This site poses a mixed chemical problem. A greasy patch of tyrosine, leucine and isoleucine lies beside charged side chains and loops whose backbone is open to hydrogen bonding. A binder has to cover the first while satisfying the second. The target is a cell wall-associated hydrolase (invasion-associated protein) from Leuconostoc, and the binder is a 70-residue miniprotein. All structures here are computer models, and every verdict on binding comes from a score predicted for them, not from an experiment.

Target sequence: MVTLQAADLLFVRNQHDGMDDAIAAATGDYVHVGIVVDETHVIHASPKYGVATQTLAQFLSDSPHPDLYRPEIQKHQAENVIAQAKTYEGLSYNKTFYPDGDGIYCSQLVELAFQGMITFPTQPLHFNDDKQEVSDYWQHYYDKLNVAVPINKPGSNPEAMAKDKNLKFIDKL

Starting binder sequence: QYTFDDVRQLLAEARQKGGDEERAKKIGQRLWRTRKKFKENKDIYDRVAEALKQGDLDEAIALLEEIERQ

Co-folded model of the target and the binder:
Amino acid sequence: MVTLQAADLLFVRNQHDGMDDAIAAATGDYVHVGIVVDETHVIHASPKYGVATQTLAQFLSDSPHPDLYRPEIQKHQAENVIAQAKTYEGLSYNKTFYPDGDGIYCSQLVELAFQGMITFPTQPLHFNDDKQEVSDYWQHYYDKLNVAVPINKPGSNPEAMAKDKNLKFIDKL
Amino acid sequence: QYTFDDVRQLLAEARQKGGDEERAKKIGQRLWRTRKKFKENKDIYDRVAEALKQGDLDEAIALLEEIERQ
Repeated sequence: MVTLQAADLLFVRNQHDGMDDAIAAATGDYVHVGIVVDETHVIHASPKYGVATQTLAQFLSDSPHPDLYRPEIQKHQAENVIAQAKTYEGLSYNKTFYPDGDGIYCSQLVELAFQGMITFPTQPLHFNDDKQEVSDYWQHYYDKLNVAVPINKPGSNPEAMAKDKNLKFIDKL
Repeated sequence: QYTFDDVRQLLAEARQKGGDEERAKKIGQRLWRTRKKFKENKDIYDRVAEALKQGDLDEAIALLEEIERQ
């Protein structure tokens, strides 16, 4: 039995719906991430809720069996992570993943909350599968949004983020 | 001169002091929405920072609304 601590990260694996599969094809099995606020609450940016704080129970109902990672930071830094994350509450989800988009996507919230404590790098955004630079899924997705696929624009993703040396794997929930 | 990150940190600090949650959320949302205009508006953002240091959330909102109208 593991105890959650403020600023812990919950990385969610591919749930095998269409979007998750498309994300996983381009980046890897972690497709979502949330920030632990306290033992029973998580803040995250999701398409369904935007930037919102939810109970752990509600988070797990949508995102079962996440992996728990712990940042190597001090308690006061963890408190600041939560305070910074909460300044983004109420923003919409950034469905375009454009760096200058109006909302925030899941790993982007983590980058912003950890500003000044852990720098999570960005890298070129990818929308590929094993056949094409832009998968049919992502091409259709951006066609519906009526904007270009942001290939190679700077961004982050949960898979790359989980590999950061400042994060320790703790347990599977 | 305050960086964009400095201004967000001042907001986080104001929020930790038990300030008006709804105004703090509005400021956070407006800061994010105006971020592309930061370099052109450093003087106004410095005034936002000073307002946040003083706990004047209404002034911070008004200043950010001025940027949004550009």

In the starting model, the binder's first two helices do most of the work. Trp32 covers the target's greasy patch, while Arg8, Gln9, Gln29 and Arg35 supply hydrogen bonds around it. Each round changes the best design so far.

## Round 1: positions 9 and 29

Problem: Gln9, on helix 1, hydrogen-bonds to the target's Asn80 and Gln84. Gln29, on helix 2, hydrogen-bonds to the backbone of Glu89 and packs against Gly90 and Leu91. What do the substitutions Gln9 to Tyr and Gln29 to Tyr do?

Solution: Predicted affinity is much lower, so the starting design remains the best design so far. The model finds no placement it trusts, leaving no contacts to read. Two bulky aromatic rings may fit poorly where slimmer polar side chains sat.

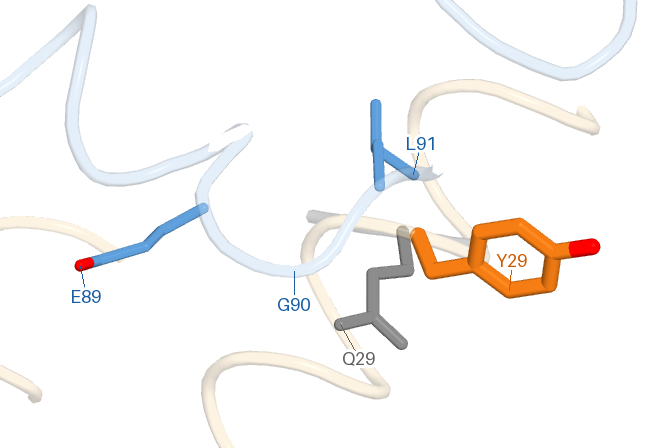
Close-up of Gln29 to Tyr, with the old side chain gray, the new one orange and the target's Glu89, Gly90 and Leu91 blue. Throughout, dashed lines are the polar contacts of just the one model drawn; the discussion ignores those that don't recur across predictions.

## Round 2: positions 8, 11, 15 and 29

Problem: Arg8 hydrogen-bonds to Thr87 and Tyr88 of the target, Leu11 packs on Thr87, and Arg15 pairs with Glu89 while lying against Lys86. Gln29 is as before. What follows from Arg8 to Tyr, Leu11 to Gly, Arg15 to Ser and Gln29 to Glu?

Solution: The variant ranks far lower and is dropped. Its pose is not reliable, and four simultaneous substitutions hide which one matters. One plausible cost is charge, since Glu29 would sit near the target's own Glu89.

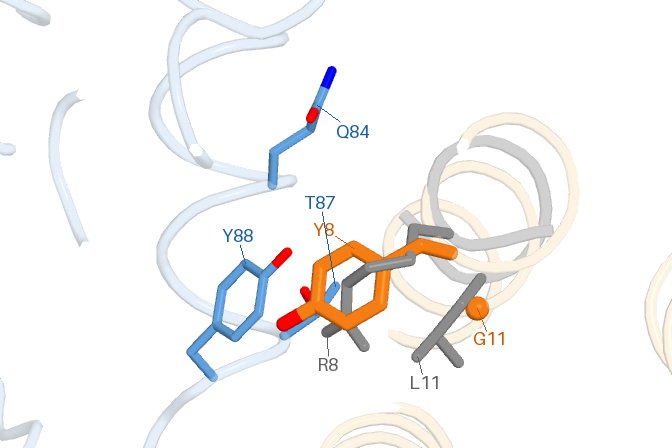
Close-up of Arg8 to Tyr and Leu11 to Gly, laid onto the earlier design's pose, near the target's Gln84, Thr87 and Tyr88.

## Round 3: positions 29 and 35

Problem: Arg35, on helix 2, hydrogen-bonds to the backbone of the target's Pro99 and Gly101 and packs on Asp100. Can the interface take Arg35 to Glu together with Gln29 to Arg?

Solution: Binding is predicted to be severely impaired, and the best design so far stands. Again no dependable pose emerges. Glu35 would place a negative charge near Asp100, which probably repels it, though the partner substitution may share the blame.

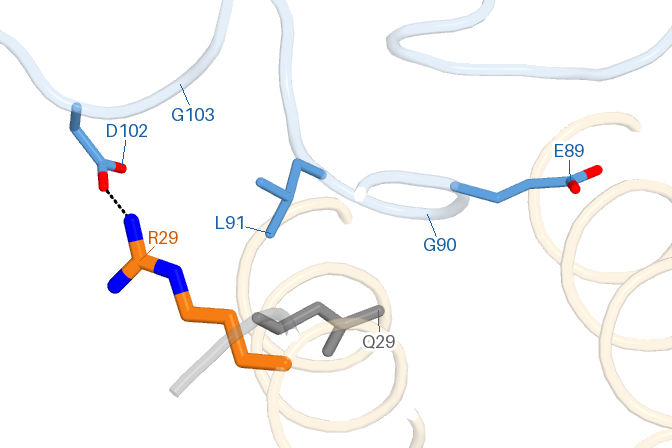
Close-up of Gln29 to Arg near the target's Glu89, Gly90, Leu91, Asp102 and Gly103.

## Round 4: positions 9 and 29

Problem: Gln9 and Gln29 both make hydrogen bonds to the target. What if the substitutions are Gln9 to Leu and Gln29 to Arg?

Solution: There is a large predicted loss, and the variant is set aside. This time the contacts can be read: Leu9 holds nothing steadily, and Arg29 keeps only its packing on Leu91. The likely cost is polar, as the hydrogen bonds from both positions are gone.

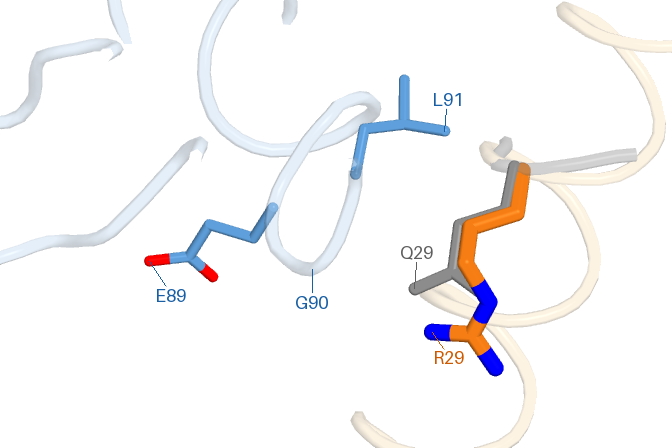
Close-up of Gln29 to Arg near the target's Glu89, Gly90 and Leu91.

## Round 5: positions 8 and 32

Problem: Trp32 packs on the target's Tyr88, Leu91, Ile104, Gln108 and Leu112, and hydrogen-bonds to the backbone of Asp102 and Gly103. Arg8 bonds to Thr87 and Tyr88. Do Arg8 to Phe and Trp32 to Tyr preserve enough of this?

Solution: The pair is predicted to bind much worse, so nothing carries forward. No trustworthy pose shows where the new rings go. Phe8 cannot replace Arg8's side-chain hydrogen bonds, which may be part of the loss.

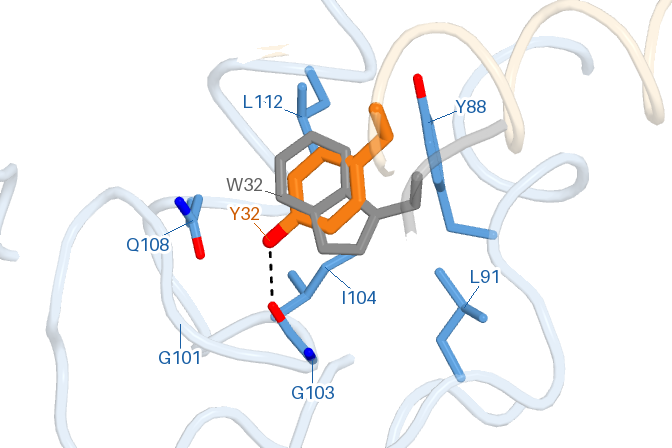
Close-up of Trp32 to Tyr near the target's Tyr88, Leu91, Gly101, Gly103, Ile104, Gln108 and Leu112.

## Round 6: positions 11, 15, 16 and 29

Problem: Leu11 packs on Thr87, Arg15 pairs with Glu89, Gln16 packs on Ala83, and Gln29 bonds to the backbone of Glu89. What happens with Leu11 to Asp, Arg15 to Glu, Gln16 to Arg and Gln29 to Phe?

Solution: Predicted affinity falls a long way, and the best design so far is unchanged. The model offers no firm pose. Glu15 would turn an attraction to Glu89 into a repulsion, a reasonable suspect among four.

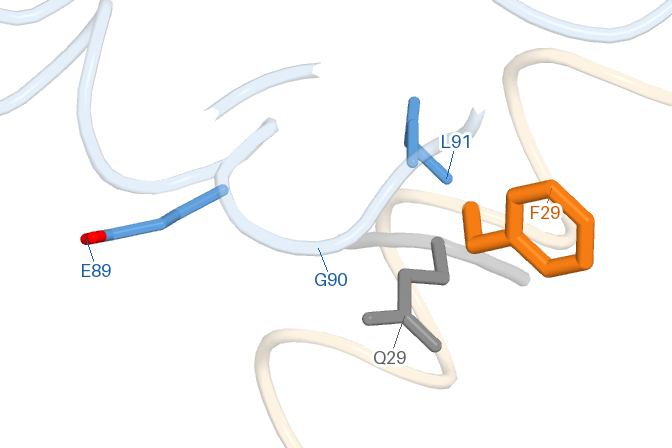
Close-up of Gln29 to Phe near the target's Glu89, Gly90 and Leu91.

## Round 7: positions 15 and 39

Problem: Arg15 has a salt bridge with the target's Glu89 but also lies against Lys86. Lys39, on helix 3, has no steady contact with the target. What do Arg15 to Val and Lys39 to Arg bring?

Solution: There is a large predicted gain, and this variant becomes the best design so far. Yet neither new residue holds a steady contact, and the only addition is a hydrogen bond from Lys36 to the backbone of Asp100. The contacts don't fully explain the gain; easing the repulsion between Arg15 and Lys86 may contribute.

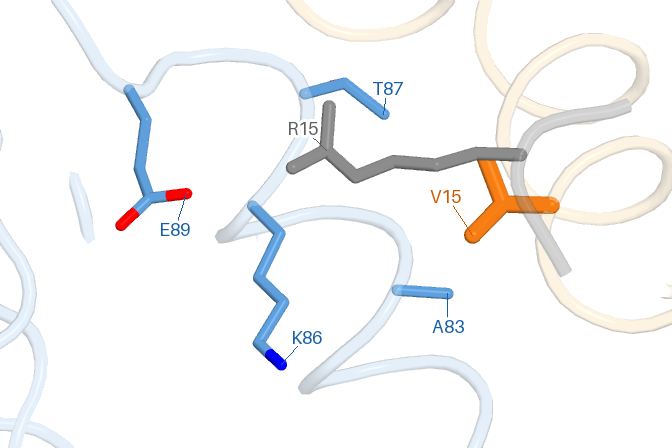
Close-up of Arg15 to Val near the target's Ala83, Lys86, Thr87 and Glu89.

## Round 8: positions 5, 16, 32 and 36

Problem: Starting now from the Val15, Arg39 design, Asp5 packs on Gln115, Gln16 bonds to Asn80, Trp32 covers the greasy patch, and Lys36 forms a salt bridge with Asp100. What do Asp5 to Leu, Gln16 to Tyr, Trp32 to Thr and Lys36 to His do?

Solution: The variant ranks far lower, and the Val15, Arg39 design is kept. Its pose cannot be trusted. Thr32 is much smaller and more polar than Trp32, so it probably covers the greasy patch poorly.

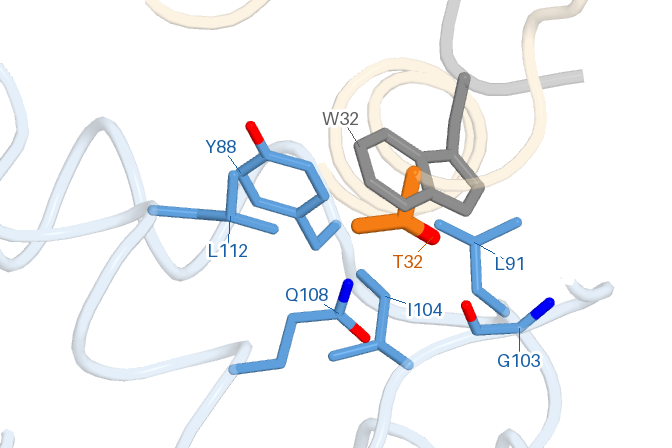
Close-up of Trp32 to Thr, laid onto the earlier design's pose, near the target's Tyr88, Leu91, Gly103, Ile104, Gln108 and Leu112.

## Round 9: positions 8 and 29

Problem: Arg8 bonds to Thr87 and Tyr88, and Gln29 to the backbone of Glu89. How does the interface respond to Arg8 to Leu and Gln29 to His?

Solution: It is predicted to bind much worse, and the substitutions are not kept. His29 retains the hydrogen bond to Glu89 and the packing on Gly90 and Leu91, and adds Tyr88. Leu8 makes only faint contacts, so the lost polar contacts of Arg8 are the likelier cost.

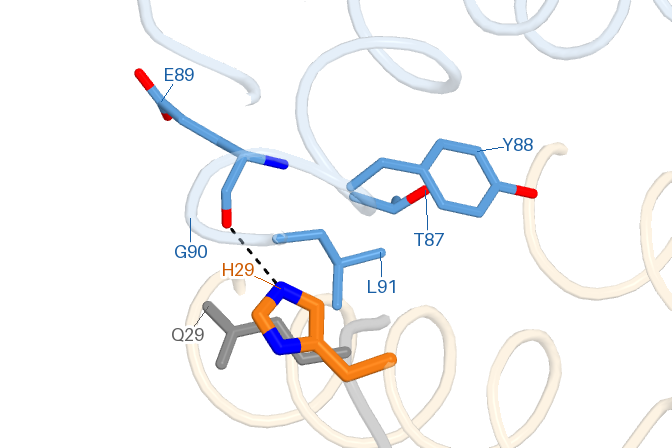
Close-up of Gln29 to His near the target's Thr87, Tyr88, Glu89, Gly90 and Leu91.

## Round 10: positions 8 and 32

Problem: What if Arg8 to Leu is combined with Trp32 to Met, replacing the broad ring that packs on Tyr88, Leu91, Ile104 and Leu112 and bonds to the backbone of Gly103?

Solution: Binding is predicted to be strongly impaired; the best design so far holds. The binder shifts, Leu8 packs on Leu112, and Met32 keeps Tyr88, Leu91 and Leu112 but loses Ile104 and the hydrogen bond. The greasy contacts gained probably don't repay the polar ones lost.

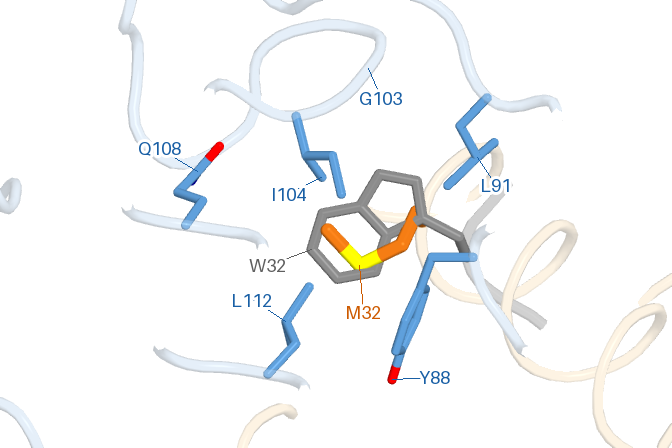
Close-up of Trp32 to Met near the target's Tyr88, Leu91, Gly103, Ile104, Gln108 and Leu112.

## Round 11: positions 8, 12, 16 and 32

Problem: Ala12 packs on the target's Ala83 and Gln84, beside Arg8 and Gln16 on the same helix. What comes of Arg8 to Met, Ala12 to Arg, Gln16 to Ser and Trp32 to Phe?

Solution: A steep predicted loss, so none of the four is carried forward. No pose is firm enough to interpret. Arg12 may simply be too large where small Ala12 sat close to the target.

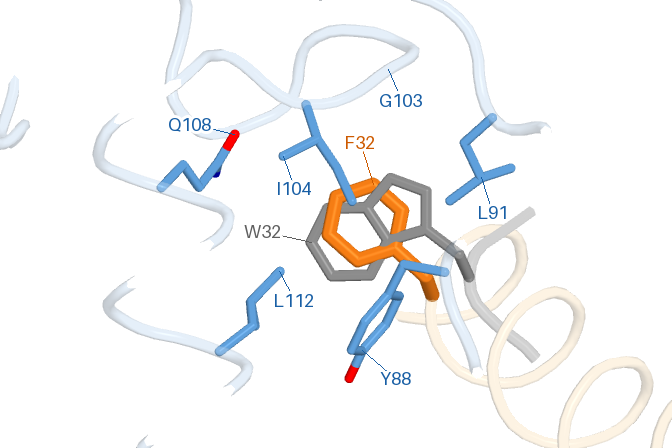
Close-up of Trp32 to Phe near the target's Tyr88, Leu91, Gly103, Ile104, Gln108 and Leu112.

## Round 12: positions 5, 11, 12 and 29

Problem: Asp5 packs on Gln115, Leu11 on Thr87, and Ala12 on Ala83 and Gln84, while Gln29 bonds to the backbone of Glu89. What do Asp5 to Tyr, Leu11 to Phe, Ala12 to Glu and Gln29 to Arg do?

Solution: Predicted affinity is far lower, and the previous best remains. The placement is again uncertain. Three of the new side chains are much bulkier than the old, so crowding is possible, but no single culprit can be named.

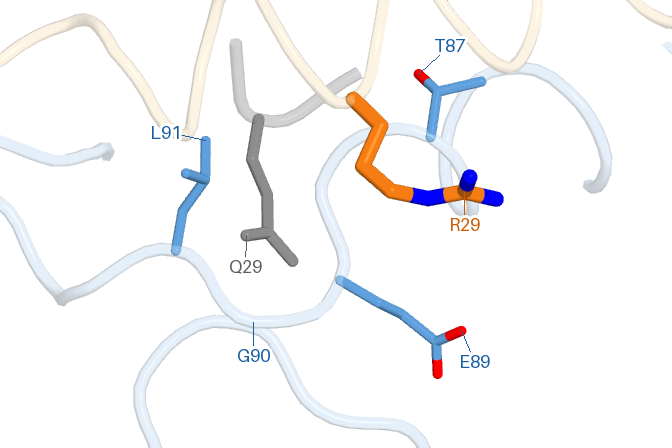
Close-up of Gln29 to Arg near the target's Thr87, Glu89, Gly90 and Leu91.

## Round 13: positions 8 and 25

Problem: Lys25, on helix 2, forms a salt bridge with the target's Glu89. Arg8 has its usual bonds to Thr87 and Tyr88. What is the effect of Arg8 to Leu with Lys25 to Asp?

Solution: The variant is predicted to bind much worse and is discarded. It has no reliable pose. Asp25 would set negative against negative at Glu89, a likely penalty on top of any from Leu8.

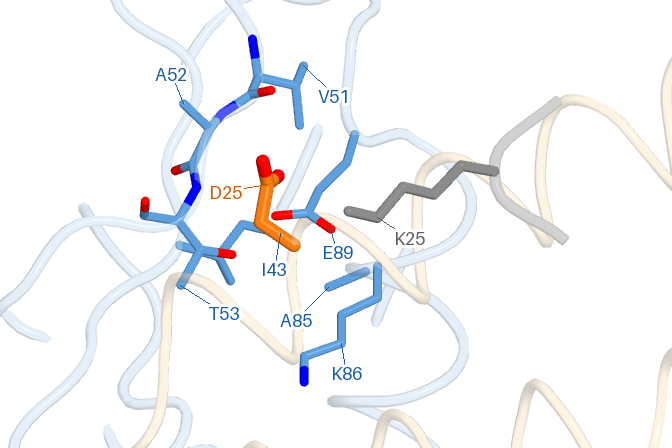
Close-up of Lys25 to Asp, laid onto the earlier design's pose, near the target's Ala85, Lys86 and Glu89.

## Round 14: positions 11 and 28

Problem: Leu11 packs on Thr87, while Gly28 on helix 2 only grazes that residue. What do Leu11 to His and Gly28 to Ala change?

Solution: Much is lost by prediction, and the best design so far stays. The binder moves: Ala28 packs on Thr87 and Tyr88, His11 finds no steady partner, and Arg8 trades its bonds to Thr87 for one to Gln115. The added methyl group at position 28 may push the helix out of place.

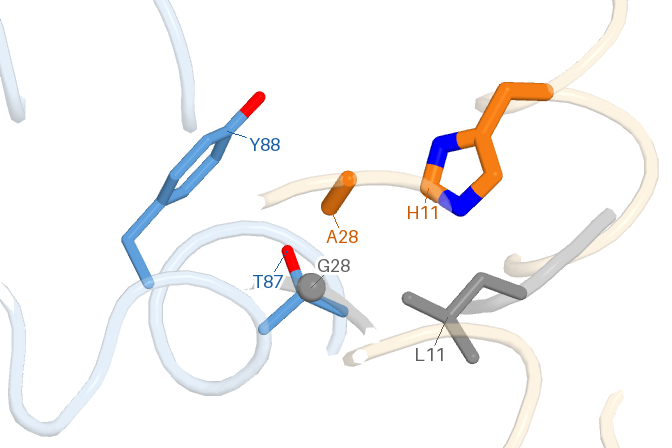
Close-up of Gly28 to Ala and Leu11 to His near the target's Thr87 and Tyr88.

## Round 15: positions 8 and 19

Problem: Gly19 sits in a loop without steady contact to the target. Does Arg8 to Met, paired with Gly19 to Met, hold the interface together?

Solution: It ranks far lower, so the Val15, Arg39 design continues. Met8 still packs on Tyr88 but makes no hydrogen bonds, and Met19 touches nothing steadily. The missing polar contacts at position 8 are a likely cause.

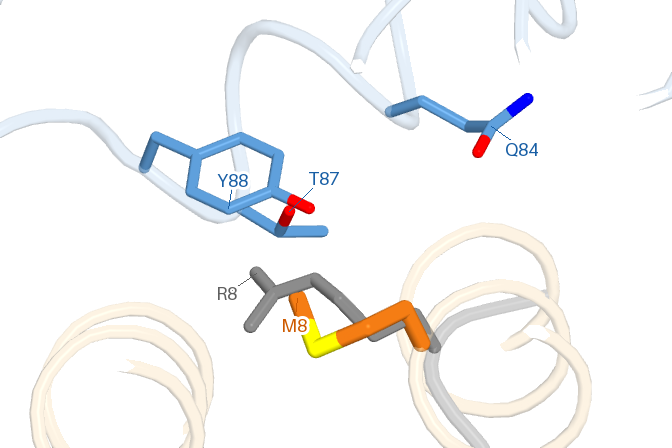
Close-up of Arg8 to Met near the target's Gln84, Thr87 and Tyr88.

## Round 16: positions 8, 11, 29 and 32

Problem: Four substitutions seen in earlier rounds now come together: Arg8 to Leu, Leu11 to His, Gln29 to His and Trp32 to Met. The old residues bond to Thr87, Tyr88 and the backbone of Glu89 and Gly103, and cover the greasy patch. What does the set do?

Solution: It is predicted to improve binding, a plain gain, and becomes the best design so far. The pose shifts. Leu8 packs on Leu112 and Gln115, His11 bonds to Thr87, His29 keeps its bond to Glu89, and Met32 covers Tyr88, Leu91, Ile104 and Leu112. Gln9 now bonds to Gln115 and the backbone of Gly116. New polar contacts probably offset those lost with Arg8, but only the combination earns the gain.

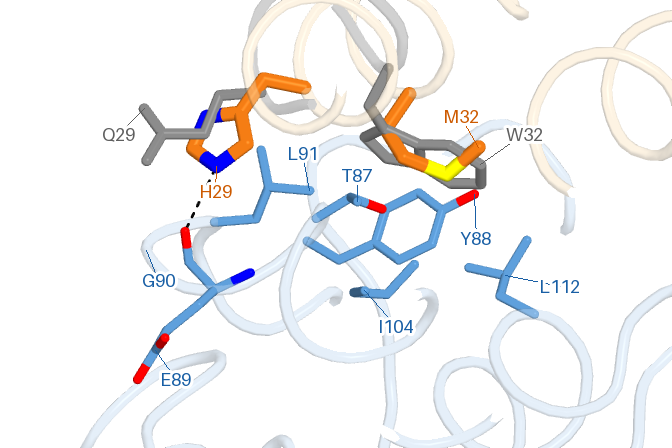
Close-up of Trp32 to Met and Gln29 to His near the target's Thr87, Tyr88, Glu89, Gly90, Leu91, Ile104 and Leu112.

## What this target wants

The overall best is the round 16 design, predicted to bind far better than the starting one.

Final binder sequence: QYTFDDVLQLHAEAVQKGGDEERAKKIGHRLMRTRKKFRENKDIYDRVAEALKQGDLDEAIALLEEIERQ

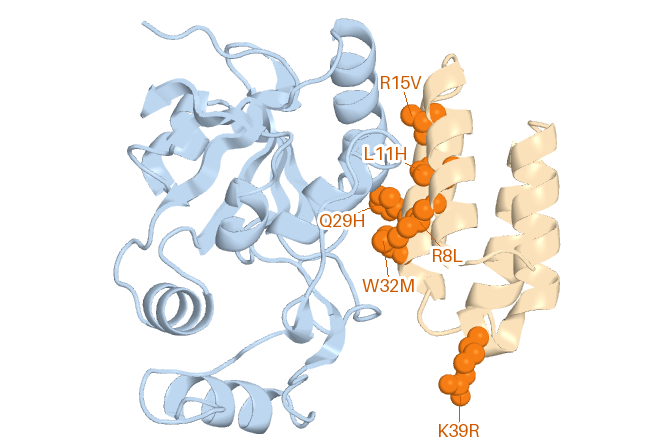
The whole final complex, with the target pale blue, the binder pale orange and the side chains that differ from the start shown as orange spheres.

The predictions favor a binder that covers the target's Tyr88, Leu91, Ile104 and Leu112 from position 32. Trp does this in one pose and Met in another, while Tyr, Phe and Thr appear only in losing combinations. Position 29 favors a side chain that can hydrogen-bond to the backbone of Glu89: Gln and His do so, whereas Arg, Glu, Tyr and Phe all appear in losses.

Position 8 depends on its surroundings. Arg suits the earlier pose, and Leu succeeds only alongside His11, His29 and Met32. His11 likewise fails in one setting and succeeds in another. At position 15, Val accompanies the large gain, though its partner substitution came with it.

Near Asp100 and Glu89, the predictions favor keeping positive side chains at 35, 36 and 25, and avoiding acids there. Small Ala12 is also the safer choice, since Arg and Glu appear only in losses. Most of these substitutions were tried in groups, so each lesson is a lead to test alone.